Editing an antibody against a DUF5666 protein

The surface this antibody covered was a patch of loops bordered by short helices and strands, where proline, histidine and tyrosine rings sat among charged side chains. It belonged to a DUF5666 domain-containing protein from Chenggangzhangella methanolivorans, and the sequence used may be just one domain. Nothing here was measured: every structure and every effect on binding was a computed prediction.

The target: MRSSLKLAAFSAVIATPALAHHGWSAYDSSKAFVIEGPVVESSYSNPHGSVFLQHGGQRWEAVLAPPSRMSARGLKEEDIAVGKTVKVEGYPSNRTKNEMRVERITAGGKTVELR

The starting antibody Fv: VH: QVQLQQSGPGLVKPSGTLSLTCAVSGASTSKFALYSWVRQSPGRGLEWIGGIYSEGETEYSPSLKSRVTMSVDQPKNQFSLHLTSVTAADTAVYYCARIENGQRYWGQGTLVTVSS VL: DIQLTQSPSSLSVSVGDRVTITCRASQAISRLLAWYQQKPGKAPKLLLYAADKLQSGVPSRFSGSGSGTDFTLTISSLQPEDFATYYCQHEGYGHFFGGGTKVEIK

The predicted pose of the binder on its target:
């Protein structure tokens, strides 16, 4: 019994949705990292939310999504209030020290995708 | 230093398409922004039409969503509004805006009249 | 849809008066609440955002407060340049504006 390899399956992998990196080019996607800890400061405002966290003895800004996207995906303002423990996974800025953009956040017992 | 300059026709026929463009100058690169359109009519006050984020995601007023399209032309540093099937109720002053954290930049406004 | 009802719709006041304008949402909303000042023939000018954060360059006599359904703009001592129309806006889903409050000279 021989399974035939379909050549088309390899071609479909090359579909180029550059959208995965559109608007994210200011951040280094090769250096994904995680910060977990209590929120020191937060904002839930346009054009994007933010949380500030201590990491490696330094204050980091973790750039979140627009409030409408966060709300639609179940991340409420109260989930990122000062003192809440959050976990953010994302990429460091190419230009601004101690800044990351968050691909996903765990808060309030749930993980929310922000891209 | 950031300036928004509006352009587009001030007269549109009923059932036609209202099209406006907002040119942005003096904006720096990098941080996330929301590009928005707002209108104001004598009988209805201020009304948000919609917005487009730097990364291309759009958000439209629920009452206008079926008739509205927005786009960004990044090479020209411009964003645009298209509103289809217009009626006299769409007569208003239209404003574009660039929204940054703690900052709002506005165009000067364009009166658009819908009249036969 | 969220509706924002401003109160009062207009008021007549004198220079030096304390002015309070309220914005009531039809259901609880986040503190994504902005206040704008508008003079005839001009684009709106942001005064406050996130309910209580003062925009750069706006005088400290302007302040904001509130959460849930009730939000307030306060002008502690009205100045001649403060005669204008004031709007609240929810900057969340729908980005709805209030109907405006006209502040006029008595």
């Amino acid at each position: 019994m021989r399974s035939s390899l379909k050549l088309a399956a390899f071609s479909a992998v090359i579909a180029t949705p550059a959208l995965a990196h559109h608007g994210w080019s200011a951040y280094d996607s090769s250096k994904a990292f995680v910060i977990e800890g209590p929120v020191v400061e937060s904002s839930y405002s346009n054009p994007h939310g933010s949380v500030f966290l201590q990491h490696g003895g330094q204050r980091w800004e973790a750039v979140l999504a627009p409030p409408s996207r966060m709300s639609a995906r179940g991340l409420k303002e109260e989930d990122i209030a000062v003192g809440k423990t959050v976990k953010v996974e994302g990429y460091p800025s190419n230009r601004t020290k101690n800044e990351m953009r968050v691909e996903r956040i765990t808060a309030g017992g749930k993980t929310v995708e922000l891209r | 230093q950031v300036q928004l300059q509006q352009s587009g026709p001030g007269l549109v026929k009923p059932s036609g398409t209202l099209s406006l463009t907002c040119a942005v100058s003096g904006a720096s690169t990098s941080k996330f922004a929301l590009y928005s359109w707002v209108r104001q009519s004598p009988g209805r006050g201020l009304e948000w039409i919609g917005g487009i984020y730097s990364e291309g995601e759009t958000e439209y007023s629920p009452s206008l969503k079926s008739r509205v399209t927005m786009s960004v032309d990044q090479p020209k540093n411009q964003f645009s509004l298209h509103l289809t099937s217009v009626t006299a109720a769409d007569t208003a002053v239209y404003y574009c805006a660039r929204i940054e954290n703690g900052q709002r930049y506005w165009g000067q406004g364009t009166l658009v009249t819908v009249s036969s | 849809d969220i509706q924002l009802t401003q109160s009062p719709s207009s008021l007549s006041v004198s220079v030096g008066d304390r002015v309070t304008i309220t914005c009531r949402a039809s259901q609880a909303i986040s503190r994504l609440l902005a206040w704008y000042q508008q003079k005839p023939g001009k684009a709106p000018k942001l005064l406050l955002y996130a309910a209580d954060k003062l925009q750069s360059g706006v005088p400290s006599r302007f302040s904001g407060s509130g959460s849930g359904t009730d939000f307030t703009l306060t002008i502690s001592s009205l100045q001649p340049e403060d005669f204008a129309t004031y709007y609240c806006q929810h900057e969340g889903y729908g980005h709805f504006f209030g109907g405006g409050t006209k502040v006029e000279i008595k």

Numbering runs sequentially along each chain. Binder residues are labelled heavy or light, and residues without a chain label belong to the target.

At the start, the heavy chain's CDR-H2 loop formed salt bridges to Arg69 and Arg101 and laid a tyrosine against Pro66, while CDR-H1 reached His48 and Glu99. The light chain touched Tyr44, Ser45, Asn46, Pro67 and Glu77. In each round, a script applied edits to the best design so far, called the parent.

Round 1. Light Ser30Gly and light Leu32Pro both fell in CDR-L1, where the serine grazed Glu77 and the leucine packed against Tyr44, Ser45 and Pro67. When introduced into this binder, the pair was predicted to impair binding, and the parent stayed. Neither new residue held a steady contact, and the antibody took a different pose. Glycine loosens a backbone and proline constrains it, so either could have reshaped the loop, besides removing the leucine's packing.

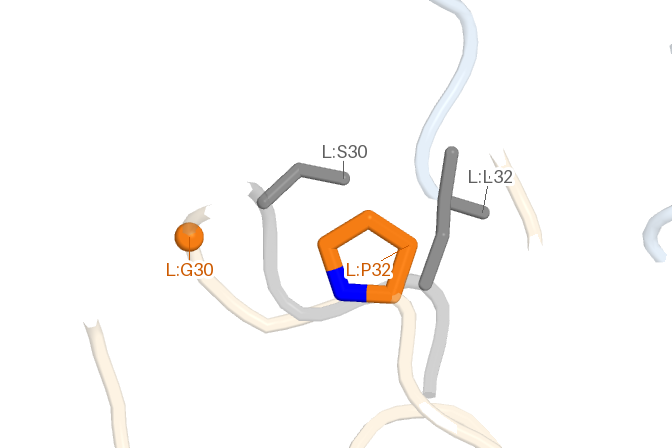
Light Ser30Gly and Leu32Pro, with the old binder laid onto the new pose, old side chains gray and new ones orange; target residues, blue in these close-ups, are too distant to appear. Dashes in these pictures mark polar contacts in a single prediction; the description keeps to bonds found in a majority of the models.

Round 2. Heavy Thr29Ser changed a CDR-H1 residue with no steady target contact, and heavy Asn101Glu changed a CDR-H3 residue that brushed Ser45, Asn46 and Pro47. The predicted effect was much stronger binding, and this variant became the parent. The new serine still made no steady contact, but the glutamate hydrogen-bonded to Ser45. Its extra length probably brought an acceptor within reach, although the two edits were never tested apart.

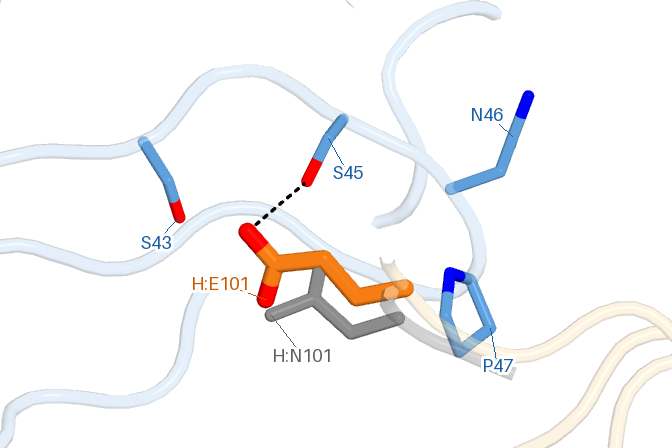
Heavy Asn101Glu beside target Ser43, Ser45, Asn46 and Pro47, with the old binder laid onto the new pose.

Round 3. Heavy Lys31Ile came with heavy Glu57Gly. The CDR-H1 lysine had packed on His22, made a backbone hydrogen bond with it, hydrogen-bonded to Thr96 and formed a salt bridge with Glu99. The CDR-H2 glutamate had paired with Arg69. The variant's predicted affinity stayed about level with the parent's, so it was set aside. The isoleucine packed on Ile14, the glycine made no steady contact, and heavy Phe32 gained packing on Tyr27. Either the new nonpolar contacts offset the losses, or these salt bridges were worth little, as is common near solvent.

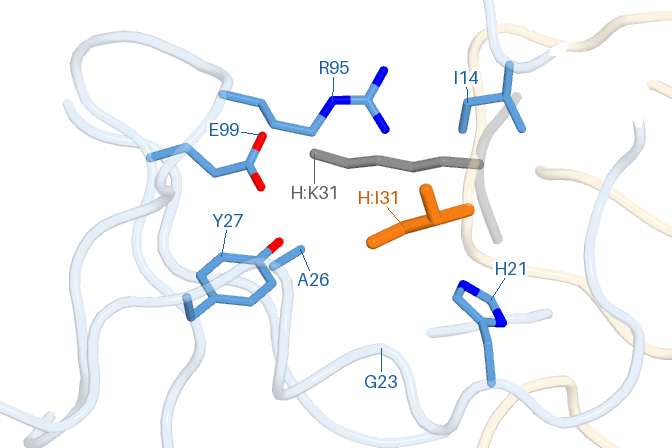
Heavy Lys31Ile among target residues including Ile14, His21, Tyr27 and Glu99.

Round 4. Heavy Ser54His enlarged a CDR-H2 residue that lightly touched Ala20, His21 and His22, while light Ser30Thr added a methyl group to a residue now packed on Tyr44. This binder was predicted to hold the target more loosely, and the parent stayed. Yet the histidine made a backbone-to-backbone hydrogen bond with His22 and another hydrogen bond to Arg101. Heavy Phe32 also reached Tyr27, and heavy Glu55 bonded to Trp24. The threonine left Tyr44 and only skimmed Glu77. That loss, or the cost of fitting a ring at heavy 54, may have outweighed the gains.

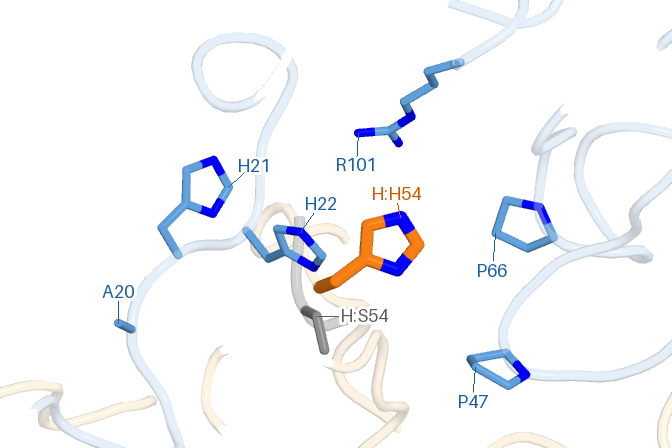
Heavy Ser54His with target Ala20, His21, His22 and Arg101 nearby.

Round 5. Heavy Tyr53Phe removed the hydroxyl from the CDR-H2 ring resting on Pro66, and heavy Glu57Gly again removed a partner of Arg69. Introducing them decreased the predicted affinity, and neither was kept. The phenylalanine still packed on Pro66, and the glycine had no steady contact. Heavy Glu55 gained packing on Pro66 and Arg101, and heavy Gly56 made a backbone hydrogen bond to Arg69. Since the same glycine edit was tolerated in round 3, the missing hydroxyl is a suspect, though that earlier round may have masked a cost.

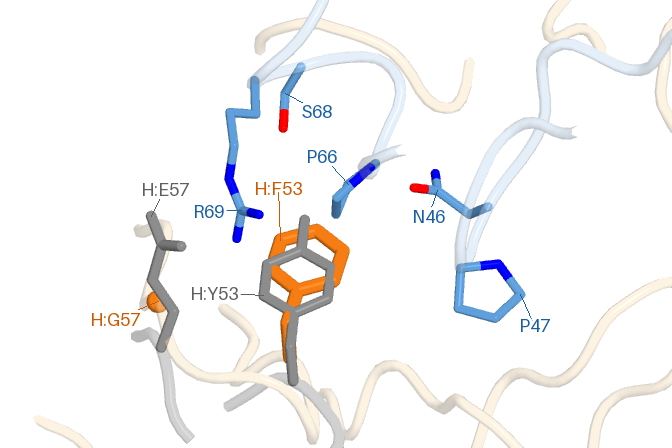
Heavy Tyr53Phe and Glu57Gly facing target Asn46, Pro47, Pro66, Ser68 and Arg69.

Round 6. Heavy Tyr35Trp enlarged a CDR-H1 ring that packed on Leu19, and heavy Glu101Asp shortened the side chain bonded to Ser45. The prediction was a worse binder, so the parent stood. The pose shifted, the tryptophan had no steady contact, and the aspartate merely brushed Asn46 and Pro47. Aspartate keeps the charge but is one carbon shorter, which suggests that reach mattered at heavy 101. The bulkier ring could equally have caused the decline.

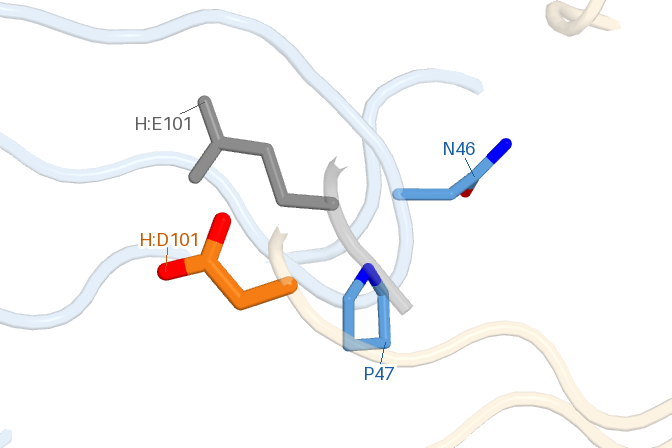
Heavy Glu101Asp near target Asn46 and Pro47, with the old binder laid onto the new pose.

Round 7. Heavy Ser54Asn replaced the serine at the edge of Ala20, His21 and His22, and heavy Glu57Ser replaced the glutamate paired with Arg69. In this binder, the edits impaired modelled binding and were dropped. The asparagine packed on His22, and the new serine hydrogen-bonded to Arg69. A neutral hydroxyl may have been a weaker partner for arginine, but glycine there had been tolerated once, so the larger residue at heavy 54 was also a plausible cause.

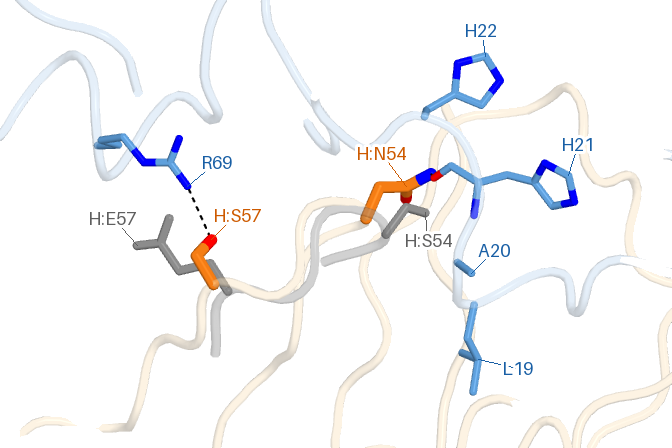
Heavy Ser54Asn and Glu57Ser with target Leu19, Ala20, His21, His22 and Arg69.

Round 8. Heavy Ser54Asp put a charge on the position skirting Ala20 through His22. Heavy Arg98Val took one from the base of CDR-H3, where there was no steady target contact. The expected effect was far weaker binding, and the parent stayed. The aspartate only grazed Ala20 through Gly23, and the valine made no steady contact, so the contacts do not explain the drop. An unpaired charge at the interface or altered support for CDR-H3 might have contributed.

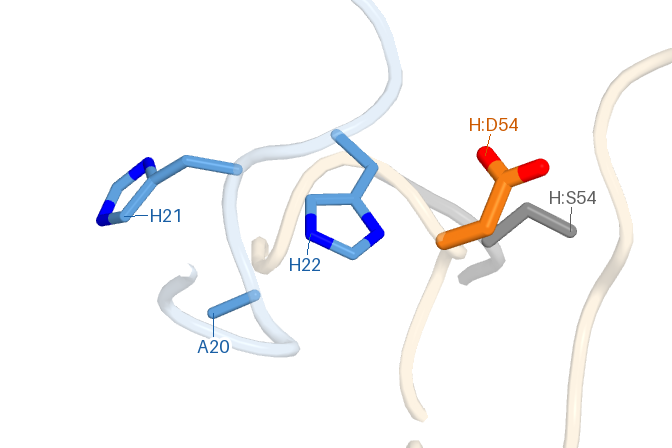
Heavy Ser54Asp next to target Ala20, His21 and His22.

Round 9. Heavy Glu55Thr removed the CDR-H2 carboxylate bridging Arg69 and Arg101, and heavy Arg98Asn changed the arginine that lacked a steady target contact. Computed affinity remained close to the parent's, and the edits were not kept. The threonine packed on Arg101, while the asparagine stayed off the target. Heavy Tyr35 bonded to the Ala20 backbone, heavy Ser54 packed on Ala20 and heavy Glu57 packed on Arg69, but light Arg31 lost its backbone hydrogen bond to Glu77. These exchanges may have balanced out. Apparently neither original charge was indispensable.

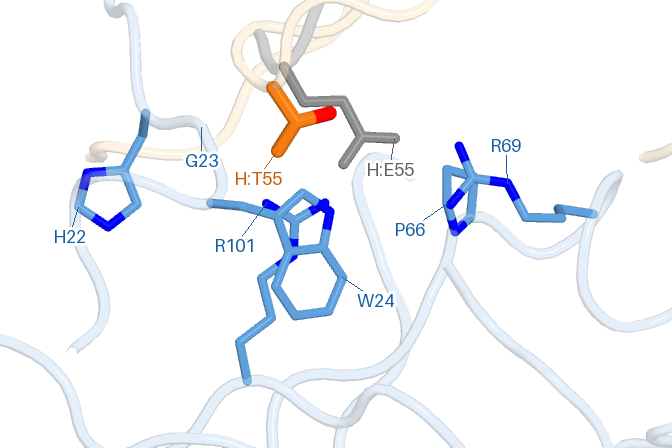
Heavy Glu55Thr among target His22, Gly23, Trp24, Pro66, Arg69 and Arg101.

Round 10. Heavy Leu34Ser shrank a CDR-H1 residue in slight contact with Pro47, and heavy Ser54Gly removed the side chain beside Ala20 through His22. The variant was computed to bind far more loosely and was discarded. The new serine still grazed Pro47, and the glycine grazed only His21. Heavy Ser30 gained a backbone hydrogen bond to His22, but heavy Phe32 lost its packing on Pro47 and light Arg31 its bond to Glu77. The leucine may have braced its loop, and the glycine may have made CDR-H2 too flexible.

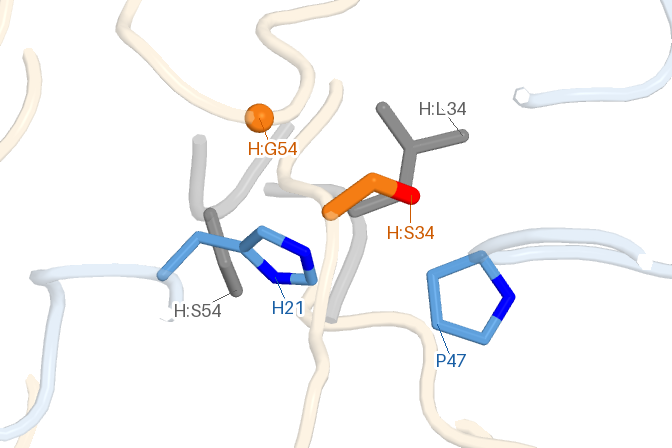
Heavy Leu34Ser and Ser54Gly with target His21 and Pro47, the old binder laid onto the new pose.

Round 11. Heavy Tyr35Ile and heavy Tyr53Leu replaced the rings packed on Leu19 and Pro66, respectively, with branched side chains. Introducing them sharply decreased the predicted affinity, and the parent stayed. The pose shifted and heavy Glu55 picked up Trp24, but the isoleucine had no steady contact and the leucine only skimmed Pro66 and Arg69. Flat aromatic faces stack well on proline, so hydrophobicity alone was probably insufficient at heavy 53. The two edits' shares could not be separated.

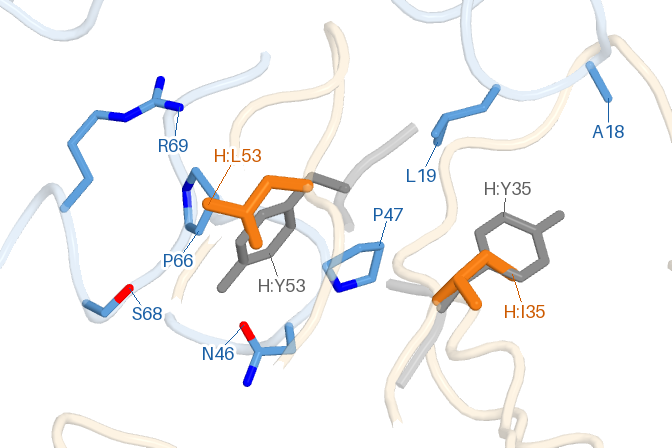
Heavy Tyr35Ile and Tyr53Leu with target residues including Leu19, Pro47, Pro66 and Arg69.

Round 12. Heavy Lys31Gln neutralized the lysine touching His22, Thr96 and Glu99, and heavy Glu101His exchanged the partner of Ser45. The forecast was essentially no change in binding, so the parent was retained. The glutamine kept only the packing on His22, while the histidine preserved the hydrogen bond to Ser45. Together with round 6, this suggested that heavy 101 needed a polar group with enough reach more than a negative charge. The lysine's salt bridge again looked dispensable.

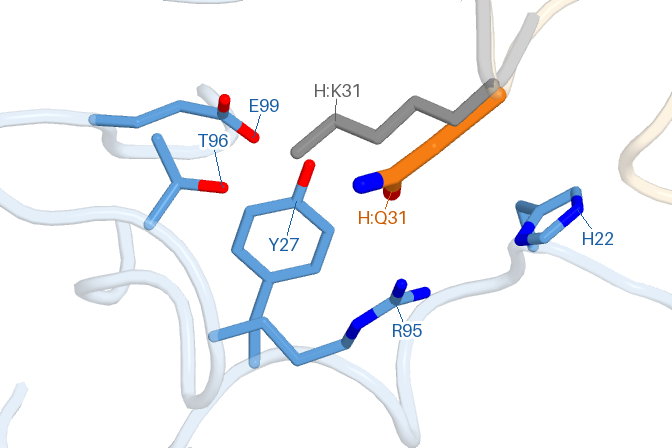
Heavy Lys31Gln near target His22, Tyr27, Arg95, Thr96 and Glu99.

Round 13. Heavy Ala33Ile enlarged a CDR-H1 residue that just reached Pro47, and heavy Tyr35Ile again replaced the ring on Leu19. In this binder, the pair was predicted to impair binding severely, and it went no further. The pose shifted, leaving heavy Ile33 grazing Leu19 and His22 and heavy Ile35 without steady contact. Heavy Lys31 gained a salt bridge to Glu61 and packing on Glu99, while light Arg31 lost its bond to Glu77. All three variants that replaced heavy Tyr35 had lost its Leu19 contact and moved, so that tyrosine may have helped seat the antibody.

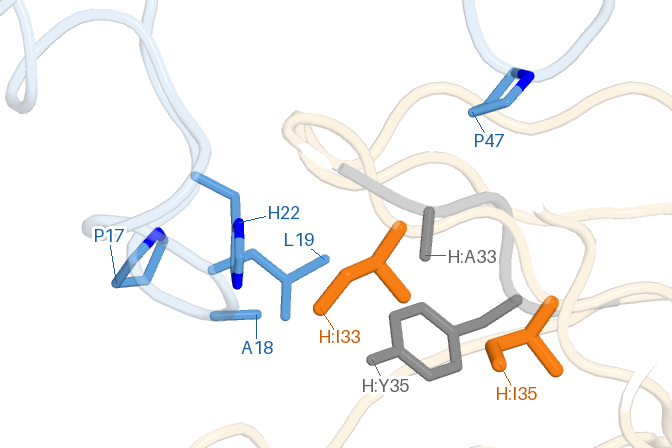
Heavy Ala33Ile and Tyr35Ile beside target Pro17, Ala18, Leu19, His22 and Pro47.

Round 14. Heavy Glu59Leu replaced a CDR-H2 residue hydrogen-bonded to Ser68, and heavy Ile99Thr replaced a CDR-H3 residue that brushed Asn46 and Pro47. The predicted effect was stronger binding, and both passed into the new parent. The leucine packed on Ser68 and the threonine on Asn46. Heavy Tyr53 gained a hydrogen bond to Asn46 and packing on Pro47. On the other hand, light Glu91 lost its backbone hydrogen bond to Asn46, and heavy Glu101 came near the like-charged Glu61. The smaller, polar threonine may have let Asn46 settle closer, though the leucine could have contributed as much.

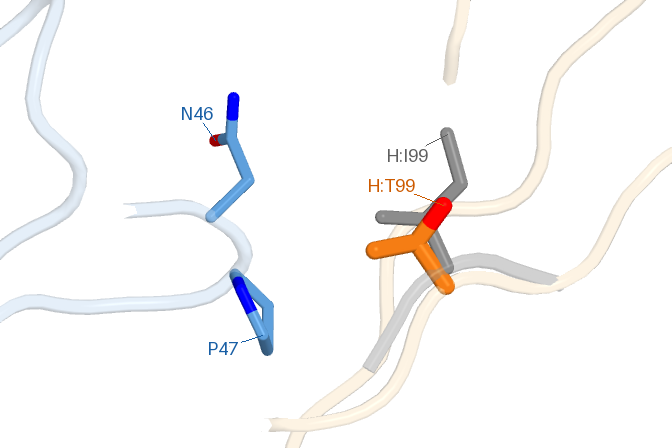
Heavy Ile99Thr against target Asn46 and Pro47, with the old binder laid onto the new pose.

Round 15. Heavy Glu55Gln and heavy Glu57Asn turned two CDR-H2 acids into amides. The first had packed on Gly23 and paired with Arg101, and the second had paired with Arg69. Modelled affinity sank far below the parent's, and the edits were dropped. No reliable pose emerged, so new contacts could not be read. Each acid had been replaced separately in a variant that held level, which suggests that the two arginines tolerated losing one negative partner much better than both.

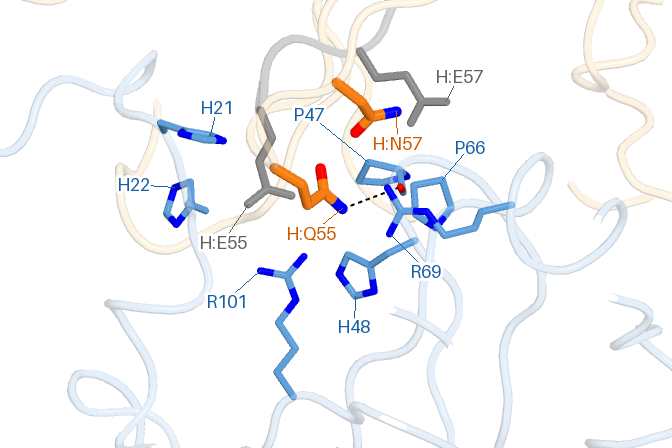
Heavy Glu55Gln and Glu57Asn with target residues including His22, Pro66, Arg69 and Arg101.

Round 16. Heavy Ala33Val enlarged the alanine at the edge of Pro47, and light His95Tyr changed a CDR-L3 residue that only brushed Asn46. The variant was predicted to bind more tightly and became the parent. The valine still only grazed Pro47, but the tyrosine hydrogen-bonded to Asn46. As the pose shifted, heavy Tyr53 gained packing on Asn46, and heavy Glu101 packed on Pro47 and bonded to His48. Light Leu32 lost Ser45 and Pro67. The tyrosine's longer reach is a plausible explanation, although the valine may have helped move the pose.

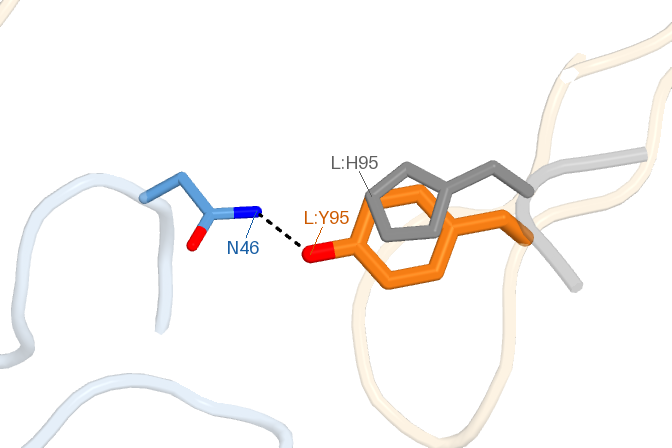
Light His95Tyr beside target Asn46.

The design from round 16 was the best overall, with a confidently modelled interface and far stronger predicted binding than the start. It carried heavy Thr29Ser, Ala33Val, Glu59Leu, Ile99Thr and Asn101Glu, plus light His95Tyr.

The final design: VH: QVQLQQSGPGLVKPSGTLSLTCAVSGASSSKFVLYSWVRQSPGRGLEWIGGIYSEGETLYSPSLKSRVTMSVDQPKNQFSLHLTSVTAADTAVYYCARTEEGQRYWGQGTLVTVSS VL: DIQLTQSPSSLSVSVGDRVTITCRASQAISRLLAWYQQKPGKAPKLLLYAADKLQSGVPSRFSGSGSGTDFTLTISSLQPEDFATYYCQHEGYGYFFGGGTKVEIK

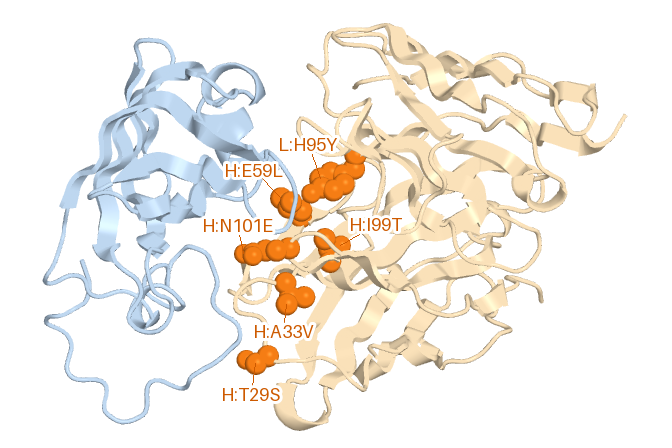
The whole final complex, with the target pale blue, the binder pale orange and the side chains that differ from the start as orange spheres.

For this target, the predictions favored surrounding the loop from Asn46 to His48 with rings and polar groups long enough to reach it. Asn46 took hydrogen bonds from heavy Tyr53, light Glu91 and light Tyr95, and packing from heavy Leu34 and Thr99. Heavy Tyr53 also covered Pro47 and Pro66, while heavy Phe32 lay against Tyr27, Pro47, His48, Val63 and Arg101. A long polar residue suited heavy 101, where glutamate bonded to His48 despite the nearby Glu61.

Around that center, the predictions favored at least one acid at heavy 55 or 57, facing Arg101 and Arg69, and accepted leucine at heavy 59 against Ser68. On the light chain, Ser30 bonded to Glu78, Arg31 paired with Glu77, and Leu32 and Tyr93 packed on Tyr44. Heavy 31 tolerated quite different side chains.

The predictions disfavored neutralizing both CDR-H2 acids, replacing heavy Tyr35, Tyr53 or Ser54, shortening heavy 101 or shrinking heavy Leu34, and putting glycine and proline into CDR-L1. Because edits always came in pairs, the warnings that recurred across rounds deserve the most weight.